The target is a YCII-related domain-containing protein from Actinomycetes, possibly a single domain of it. An antibody Fv is modelled against a largely helical site on its surface.

Target sequence: MFHVLKSTYLQPPDIVNQTRPAHLEWLKGEVAAGRIVLAGRLEDETGAVLITGDISADEARAIVDDDPYTAAEVARYELTPFNGAFRAPGL

Starting Fv: VH: EVTLKESGPALVKPTQTLTLTCTFSGFSLSTPGGNIGWIRQPPGKALEWLANILWNDMKYYNPSLKNRLTISKDTSKNQVVLTMTNMDPVDTATYYCARLGSENEDVWGQGTMVTVSS VL: DIQMTQSPSSLSASVGDRVTITCLASEDVFNDLAWYQQKPGKAPKLLIYAASKLHSGVPSRFSGSGSGTDYTLTISSLQPEDFATYYCQQYWEVPYTFGGGTKVEIK

Modelled complex:
């Protein structure tokens, strides 16, 4: 299954951004491993959206639990699985 | 009211270790959003970010100075300590501590001038 | 490291003038950009954060704009207390970096 990982920030964006160096290192690792295939901050800065590759629900939970934003208590995640029936080339 | 004050030596000899203390009041360094950063400014030159410490004890250092800097906190004393090893005359600057933040939370100390010379 | 290039390095202006200061980042900083004011012998004071948002207590004559790599601080009608040095700063990635400063002087 593919997953939408939607984060909601629990602190103002400038406070969340102070924890971002660790968050970006984590994200680079997940992208390099192919577990996350697309990620970005929402335009209104209230959170972010990450799209996983084809992984298990347990793997998707581990990804969000390992996000430094979760440990710093500056974000929470909602996970939505979907089947990925129509994919761009390379996904 | 948020206040910060830097303390430490005004004069340091080359190769010595500088220890600066930031004493703060009016906020918690233990709750989300609590943070202290250190910034320096050589006379007549631009500002340079040195280090941050966050409420969850996350620490970030300027990579150009990473091996020379250590930041720590003592929440029981409302203090943050910056140590900088192997001081050199080019490190002569005013050193500031600051609570960096959003629309209502950016507050800087007055700064302390540190001169490095023989 | 993201380099921040300010221009001009100095300018002379009269009270009531419109002043514009630019800041160029060597790569996208995604609007994580601040503007500081510094008077001689004083700590910097935050004016603008997130490229365009006014810090609390800052007069509305100050405004920030821009995106990507190109950012601007505008003072719509210069006041006597606005003669200072202005710095941009990116906080998108470590190391956080400042521009070289723009000194605004009385004409």
């Amino acid at each position: 299954m593919f997953h939408v990982l939607k984060s909601t920030y629990l602190q103002p964006p400038d406070i969340v951004n102070q924890t971002r160096p660790a968050h970006l290192e984590w994200l680079k690792g997940e992208v390099a491993a192919g577990r996350i295939v697309l990620a970005g901050r929402l335009e209104d800065e209230t959170g972010a959206v990450l799209i996983t590759g084809d992984i298990s629900a347990d793997e998707a939970r581990a990804i969000v639990d390992d996000d430094p934003y979760t440990a710093a208590e500056v974000a929470r995640y909602e996970l939505t699985p979907f089947n990925g029936a129509f994919r761009a080339p390379g996904l | 009211e948020v206040t910060l004050k830097e303390s430490g030596p005004a004069l340091v000899k080359p190769t010595q270790t500088l220890t600066l203390t930031c004493t703060f009041s009016g906020f918690s360094l233990s709750t989300p959003g609590g943070n202290i950063g250190w910034i320096r400014q050589p006379p007549g030159k631009a500002l340079e970010w040195l280090a941050n410490i966050l409420w969850n004890d996350m620490k970030y250092y300027n990579p150009s100075l990473k091996n020379r800097l250590t930041i720590s906190k003592d929440t029981s004393k409302n203090q943050v300590v910056l140590t900088m090893t192997n001081m050199d005359p080019v490190d002569t600057a005013t050193y500031y501590c600051a609570r960096l933040g959003s629309e209502n939370e950016d507050v800087w100390g007055q700064g302390t001038m540190v001169t490095v010379s023989s | 490291d993201i380099q921040m290039t300010q221009s001009p390095s100095s300018l002379s202006a009269s009270v009531g003038d419109r002043v514009t200061i630019t800041c160029l980042a060597s790569e996208d900083v995604f609007n994580d950009l601040a503007w500081y004011q510094q008077k001689p012998g004083k700590a910097p004071k935050l004016l603008i954060y997130a490229a365009s948002k006014l810090h609390s207590g800052v007069p509305s004559r100050f405004s920030g704009s821009g995106s990507g790599t190109d950012y601007t601080l505008t003072i719509s009608s210069l006041q006597p207390e606005d003669f200072a040095t202005y710095y941009c700063q990116q906080y998108w990635e470590v190391p956080y970096t400042f521009g070289g400063g723009t000194k605004v002087e009385i004409k």

Numbering is sequential along each chain, and residues without a heavy-chain or light-chain label belong to the target. The site comprises a helical stretch from D14 to L24, A72 on another helix, and the loop residues Q11 and V74. All structures and mutational effects described here come from computation, not from experiment.

## Variant 1

Heavy-chain M58→L / light-chain W92→F ranks better than the starting Fv and becomes the parent sequence. In CDR-H2, leucine rests against T19 and A22, as methionine does. In CDR-L3, phenylalanine stays against R20, although this position's backbone hydrogen bond to it is lost, as is that from heavy-chain L100 to Q18. Leucine may cover the same patch with less flexibility, but the contacts do not explain the gain, and neither mutation can be credited alone.

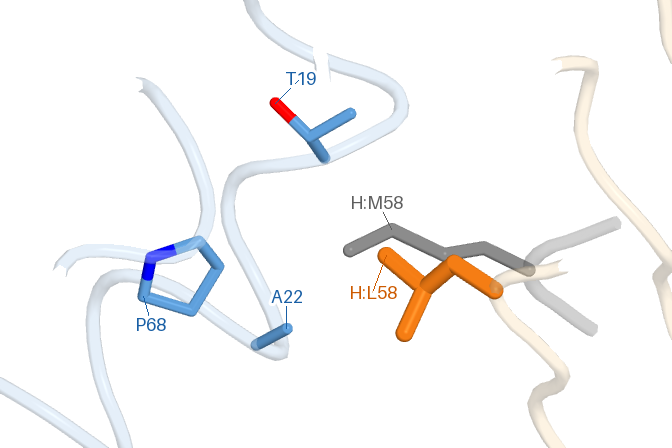
Heavy-chain M58→L beside T19, A22 and P68, with the old side chain gray, the new one orange and target residues blue. Throughout, dashed lines are the polar contacts of just the one model drawn; the discussion ignores those that don't recur across predictions.

## Variant 2

Light-chain F92→Y scores level with the parent sequence and is not retained. Either ring lies against R20, and the added hydroxyl finds no partner on the target.

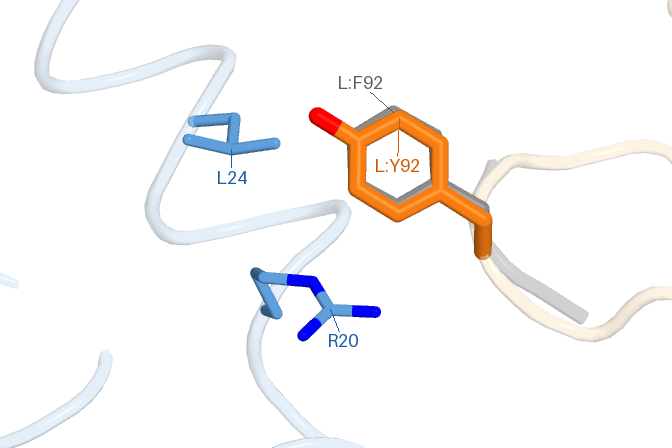
Light-chain F92→Y with target R20 and L24.

## Variant 3

Heavy-chain L58→Y ranks far worse and is discarded. Tyrosine keeps A22 and reaches P68, hydrogen-bonding to its backbone, but gives up T19, while heavy-chain W55 loses its packing with A72. The ring is probably too bulky for this position, a cost the new bond does not repay.

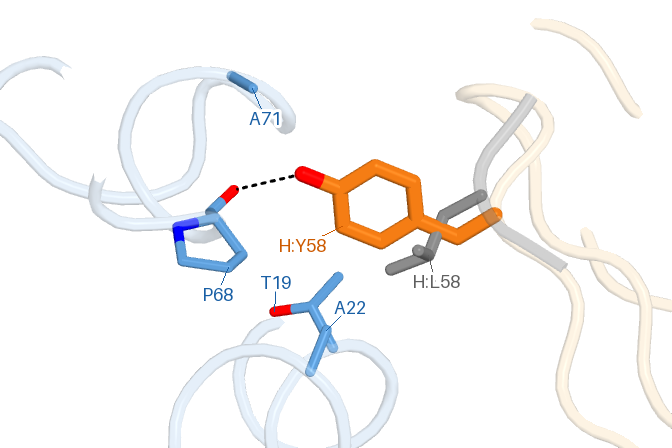
Heavy-chain L58→Y among target T19, A22, P68 and A71.

## Variant 4

Light-chain Y91→F, in CDR-L3, is predicted to boost binding and is carried forward. With or without the hydroxyl, this residue only grazes R20. Elsewhere, heavy-chain E103 comes against D14, and heavy-chain Y60 loses a hydrogen bond to the T19 backbone. These shifts offer no clear explanation, so the benefit may be indirect.

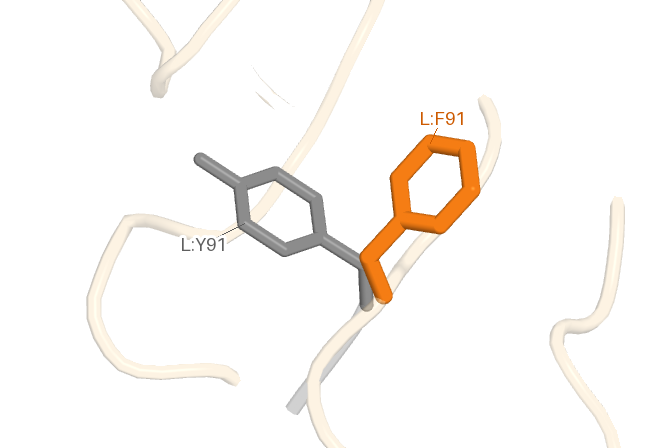
Light-chain Y91→F, with no target residue near enough to be drawn.

## Variant 5

The light-chain pair F92→Y/E93→N scores above the parent sequence and replaces it. Tyrosine now spans R20 and L24, and asparagine meets P21, whereas glutamate has no lasting contact. The backbones of light-chain F91 and Y92 gain hydrogen bonds to R20, although heavy-chain W55 releases A72. Since the tyrosine alone is neutral in an earlier background, the gain may arise from the asparagine or from the pair jointly settling CDR-L3 around R20.

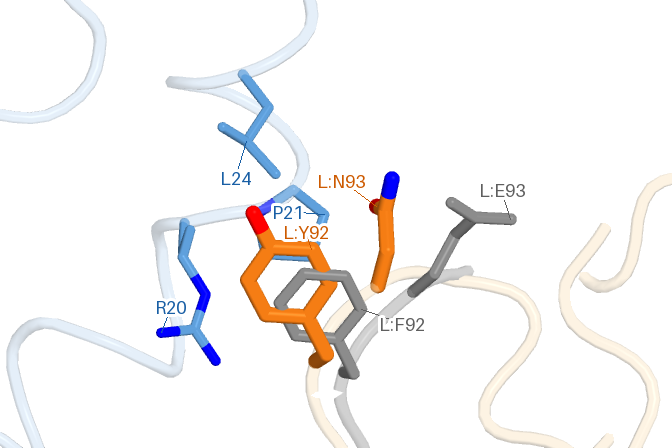
Light-chain F92→Y/E93→N with target R20, P21 and L24.

## Variant 6

Heavy-chain Y60→F, in CDR-H2, leaves the ranking essentially unchanged, and the parent sequence stands. The hydrogen bond to the Q18 backbone disappears, but the ring still covers P21 and A22, suggesting that the hydroxyl is dispensable.

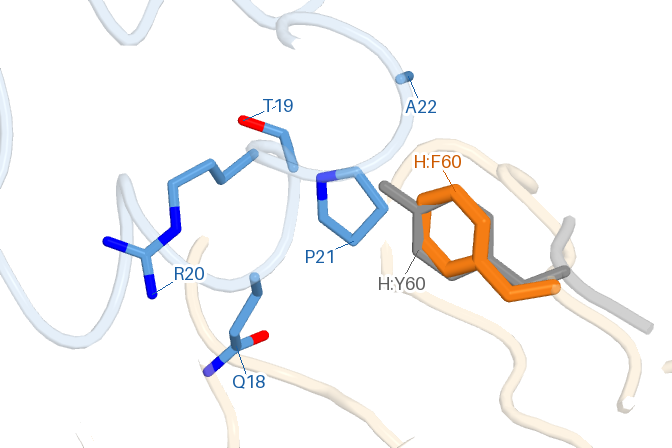
Heavy-chain Y60→F beside target residues Q18 to A22.

## Variant 7

With heavy-chain L54→I, the Fv ranks better, and the mutation is kept. This CDR-H2 residue retains Q18 but leaves T19, and its neighbours rearrange. Heavy-chain W55 exchanges packing against Q18 and T19 for a hydrogen bond to Q18 and renewed contact with A72. Heavy-chain N56 gains a hydrogen bond to T19, while heavy-chain N35 loses its own to Q18. The β-branched side chain plausibly helps by repositioning the loop.

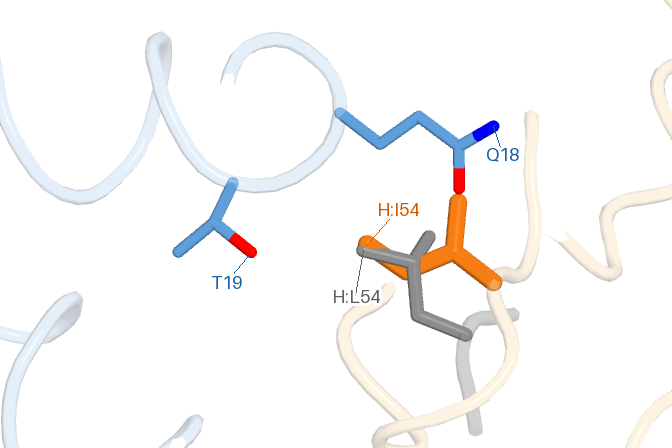
Heavy-chain L54→I with target Q18 and T19.

## Variant 8

Heavy-chain N35→V/L58→K scores far below the parent sequence and is dropped. In the parent, the CDR-H1 asparagine adjoins Q18 and the leucine covers T19 and A22. The variant cannot be placed reliably on the target, so its contacts are unknown. Either removing a polar group beside Q18 or bringing a charge to an uncharged patch could be responsible.

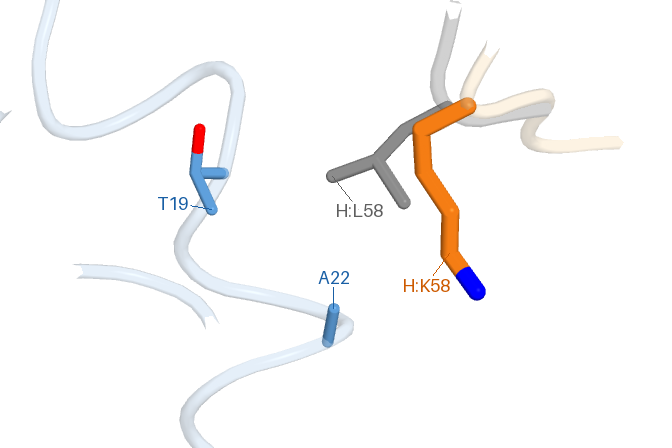
Heavy-chain L58→K with target T19 and A22.

## Variant 9

Light-chain Y96→L is predicted to diminish binding and is not adopted. The CDR-L3 tyrosine touches P21, whereas leucine makes no persistent contact, and heavy-chain E105 now lies near the similarly negative D14. Aromatic rings pack well against proline, and leucine probably lacks the reach to substitute.

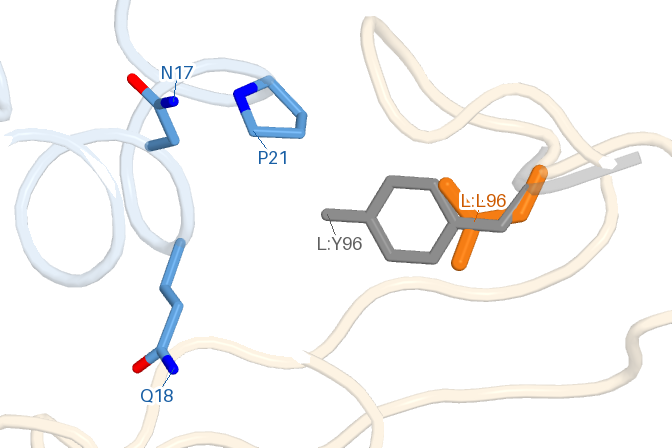
Light-chain Y96→L near target N17, Q18 and P21.

## Variant 10

Heavy-chain G34→Y/Y60→L ranks far worse, leaving the parent sequence in place. The new CDR-H1 tyrosine, like the glycine, only brushes Q18. Leucine keeps P21 but cannot hydrogen-bond to the Q18 backbone. Heavy-chain P32 loses Q11, heavy-chain I54 loses Q18, and hydrogen bonding to Q18 passes from heavy-chain W55 back to heavy-chain N35. Crowding in CDR-H1, loss of the CDR-H2 ring, or both may underlie the decline.

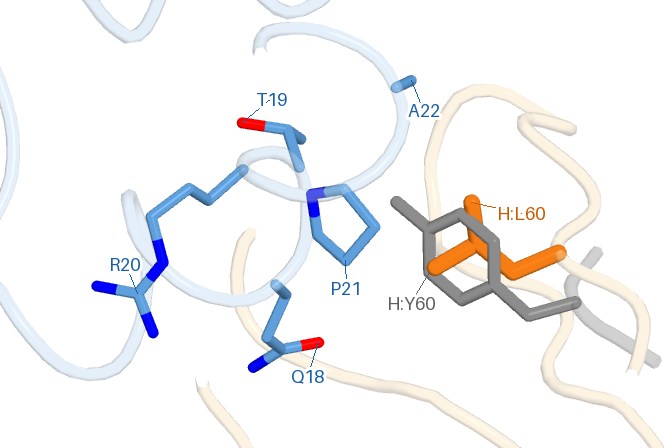
Heavy-chain Y60→L alongside target residues Q18 to A22.

## Variant 11

In CDR-H1, heavy-chain P32→M/G33→I is predicted to diminish binding sharply and is rejected. Methionine abandons the proline's contacts with Q11 and I15. Isoleucine reaches I15, but the glycine's backbone hydrogen bond to Q18 is gone, as is the bond from heavy-chain W55. Proline and glycine have unusual backbone preferences and may together shape this loop.

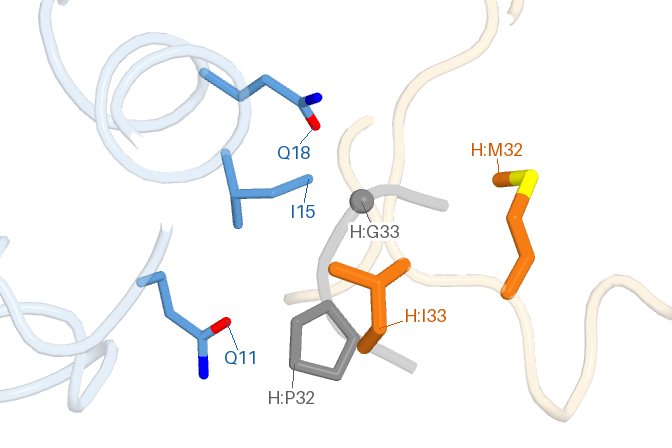
Heavy-chain P32→M/G33→I with target Q11, I15 and Q18.

## Variant 12

The variant carrying heavy-chain Y60→G/E103→H scores far below the parent sequence and is set aside. Glycine forfeits the tyrosine's contacts with P21 and the Q18 backbone. In CDR-H3, histidine removes a negative charge near D14 but only skims D14 and Q18. Any electrostatic relief seems outweighed by the missing ring, although the mutations are not tested separately.

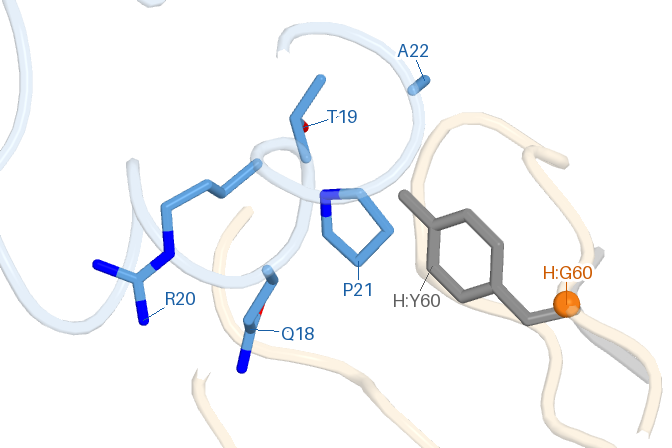
Heavy-chain Y60→G facing target residues Q18 to A22.

## Variant 13

Heavy-chain S102→A / light-chain N93→M ranks worse and is not kept. In CDR-H3, alanine makes a marginal approach to D14, where serine has no stable contact. Methionine trades the asparagine's contact with L24 for a glancing one with K28, which may contribute to the joint loss.

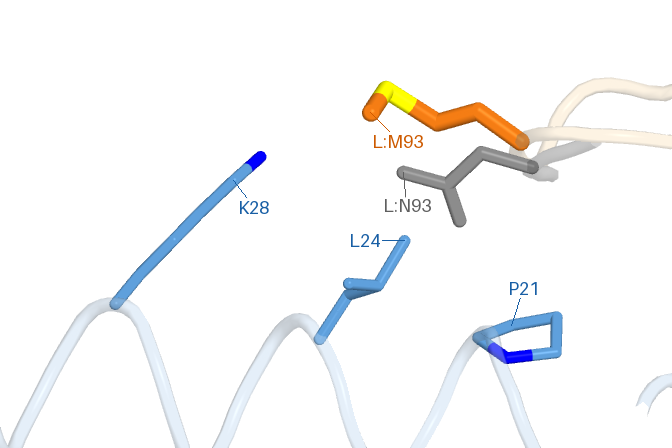
Light-chain N93→M with target P21, L24 and K28.

## Variant 14

Heavy-chain S102→T makes no appreciable difference to predicted binding, so serine remains. The additional methyl group brings only faint contact with D14, consistent with a peripheral position.

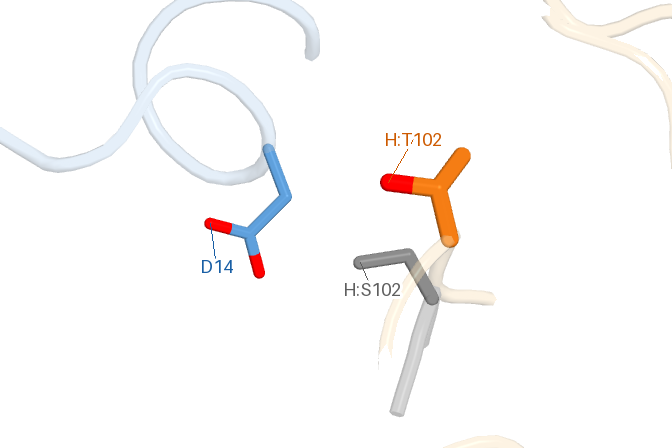
Heavy-chain S102→T near target D14.

## Variant 15

Heavy-chain W55→Y/Y60→G gives a far poorer predicted binder and is discarded. Tryptophan spans I15, A72 and V74 and hydrogen-bonds to Q18, whereas the smaller tyrosine engages only A72, bonding to its backbone. Glycine again loses P21 and Q18, and heavy-chain N56 no longer bonds to T19. Both mutations strip aromatic surface from CDR-H2, but their shares of the loss are unresolved.

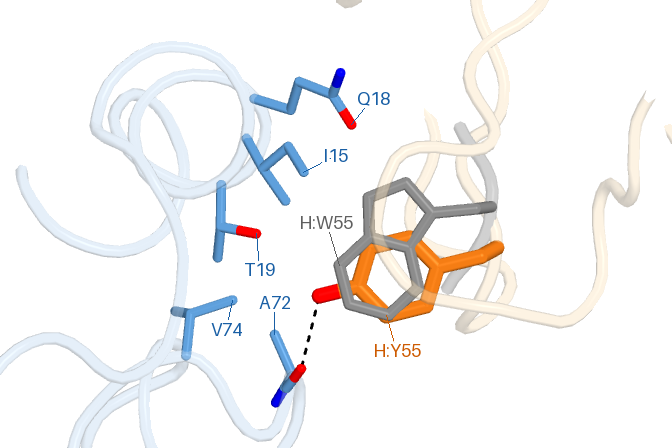
Heavy-chain W55→Y among target I15, Q18, T19, A72 and V74.

## Variant 16

Light-chain N93→Y scores below the parent sequence and is not retained. Tyrosine preserves contact with L24, adds P21 and E25, and hydrogen-bonds to E25. These contacts do not explain the decline, although a large side chain may strain the fit of CDR-L3.

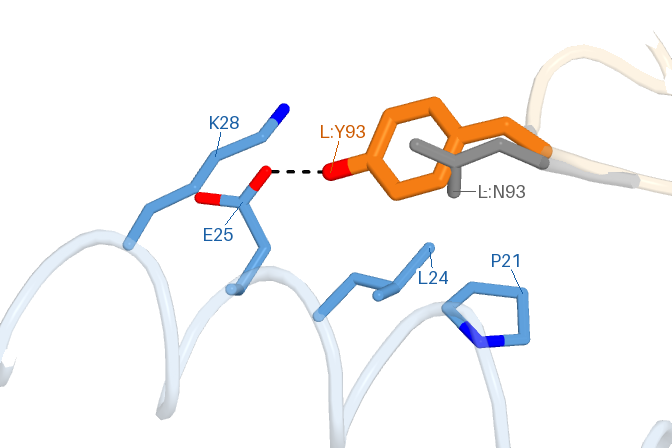
Light-chain N93→Y with target P21, L24, E25 and K28.

## The resulting design

Variant 7 is the best design overall and ranks far better than the starting Fv. It carries heavy-chain L54→I/M58→L and light-chain Y91→F/W92→Y/E93→N.

Final Fv: VH: EVTLKESGPALVKPTQTLTLTCTFSGFSLSTPGGNIGWIRQPPGKALEWLANIIWNDLKYYNPSLKNRLTISKDTSKNQVVLTMTNMDPVDTATYYCARLGSENEDVWGQGTMVTVSS VL: DIQMTQSPSSLSASVGDRVTITCLASEDVFNDLAWYQQKPGKAPKLLIYAASKLHSGVPSRFSGSGSGTDYTLTISSLQPEDFATYYCQQFYNVPYTFGGGTKVEIK

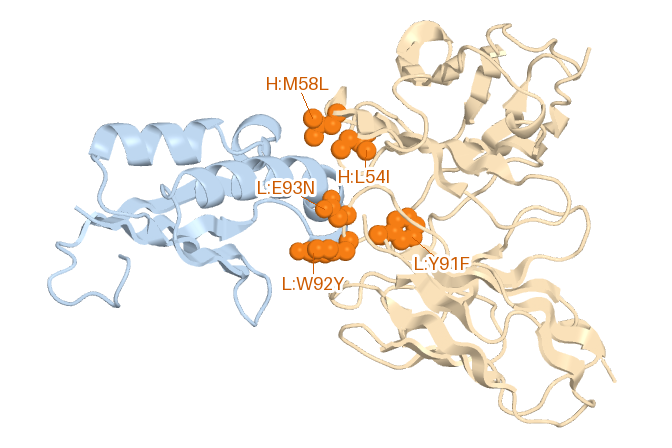
The final complex, with the target pale blue, the Fv pale orange and side chains that differ from the start as orange spheres.

The predictions favor a binder that surrounds Q18, R20 and P21. R20 forms a salt bridge with acidic light-chain D32 and hydrogen-bonds to the backbone of aromatic light-chain F91 and Y92. P21 is enclosed by light-chain V94 and the rings of light-chain Y96 and heavy-chain Y60, where phenylalanine serves about equally well at the heavy-chain position. Around Q18, the favored arrangement has heavy-chain P32 and G33 in CDR-H1, β-branched heavy-chain I54, and heavy-chain W55, which also covers the nonpolar I15, A72 and V74. Moderate size appears to suit the flanks, with leucine at heavy-chain 58 and asparagine at light-chain 93.

The predictions disfavor tyrosine at either of these flanking positions, even though it adds hydrogen bonds, and leucine at light-chain 96. Paired mutations also argue, less directly, against lysine at heavy-chain 58, bulky replacements for the CDR-H1 glycines, and shrinking the aromatic side chains of CDR-H2.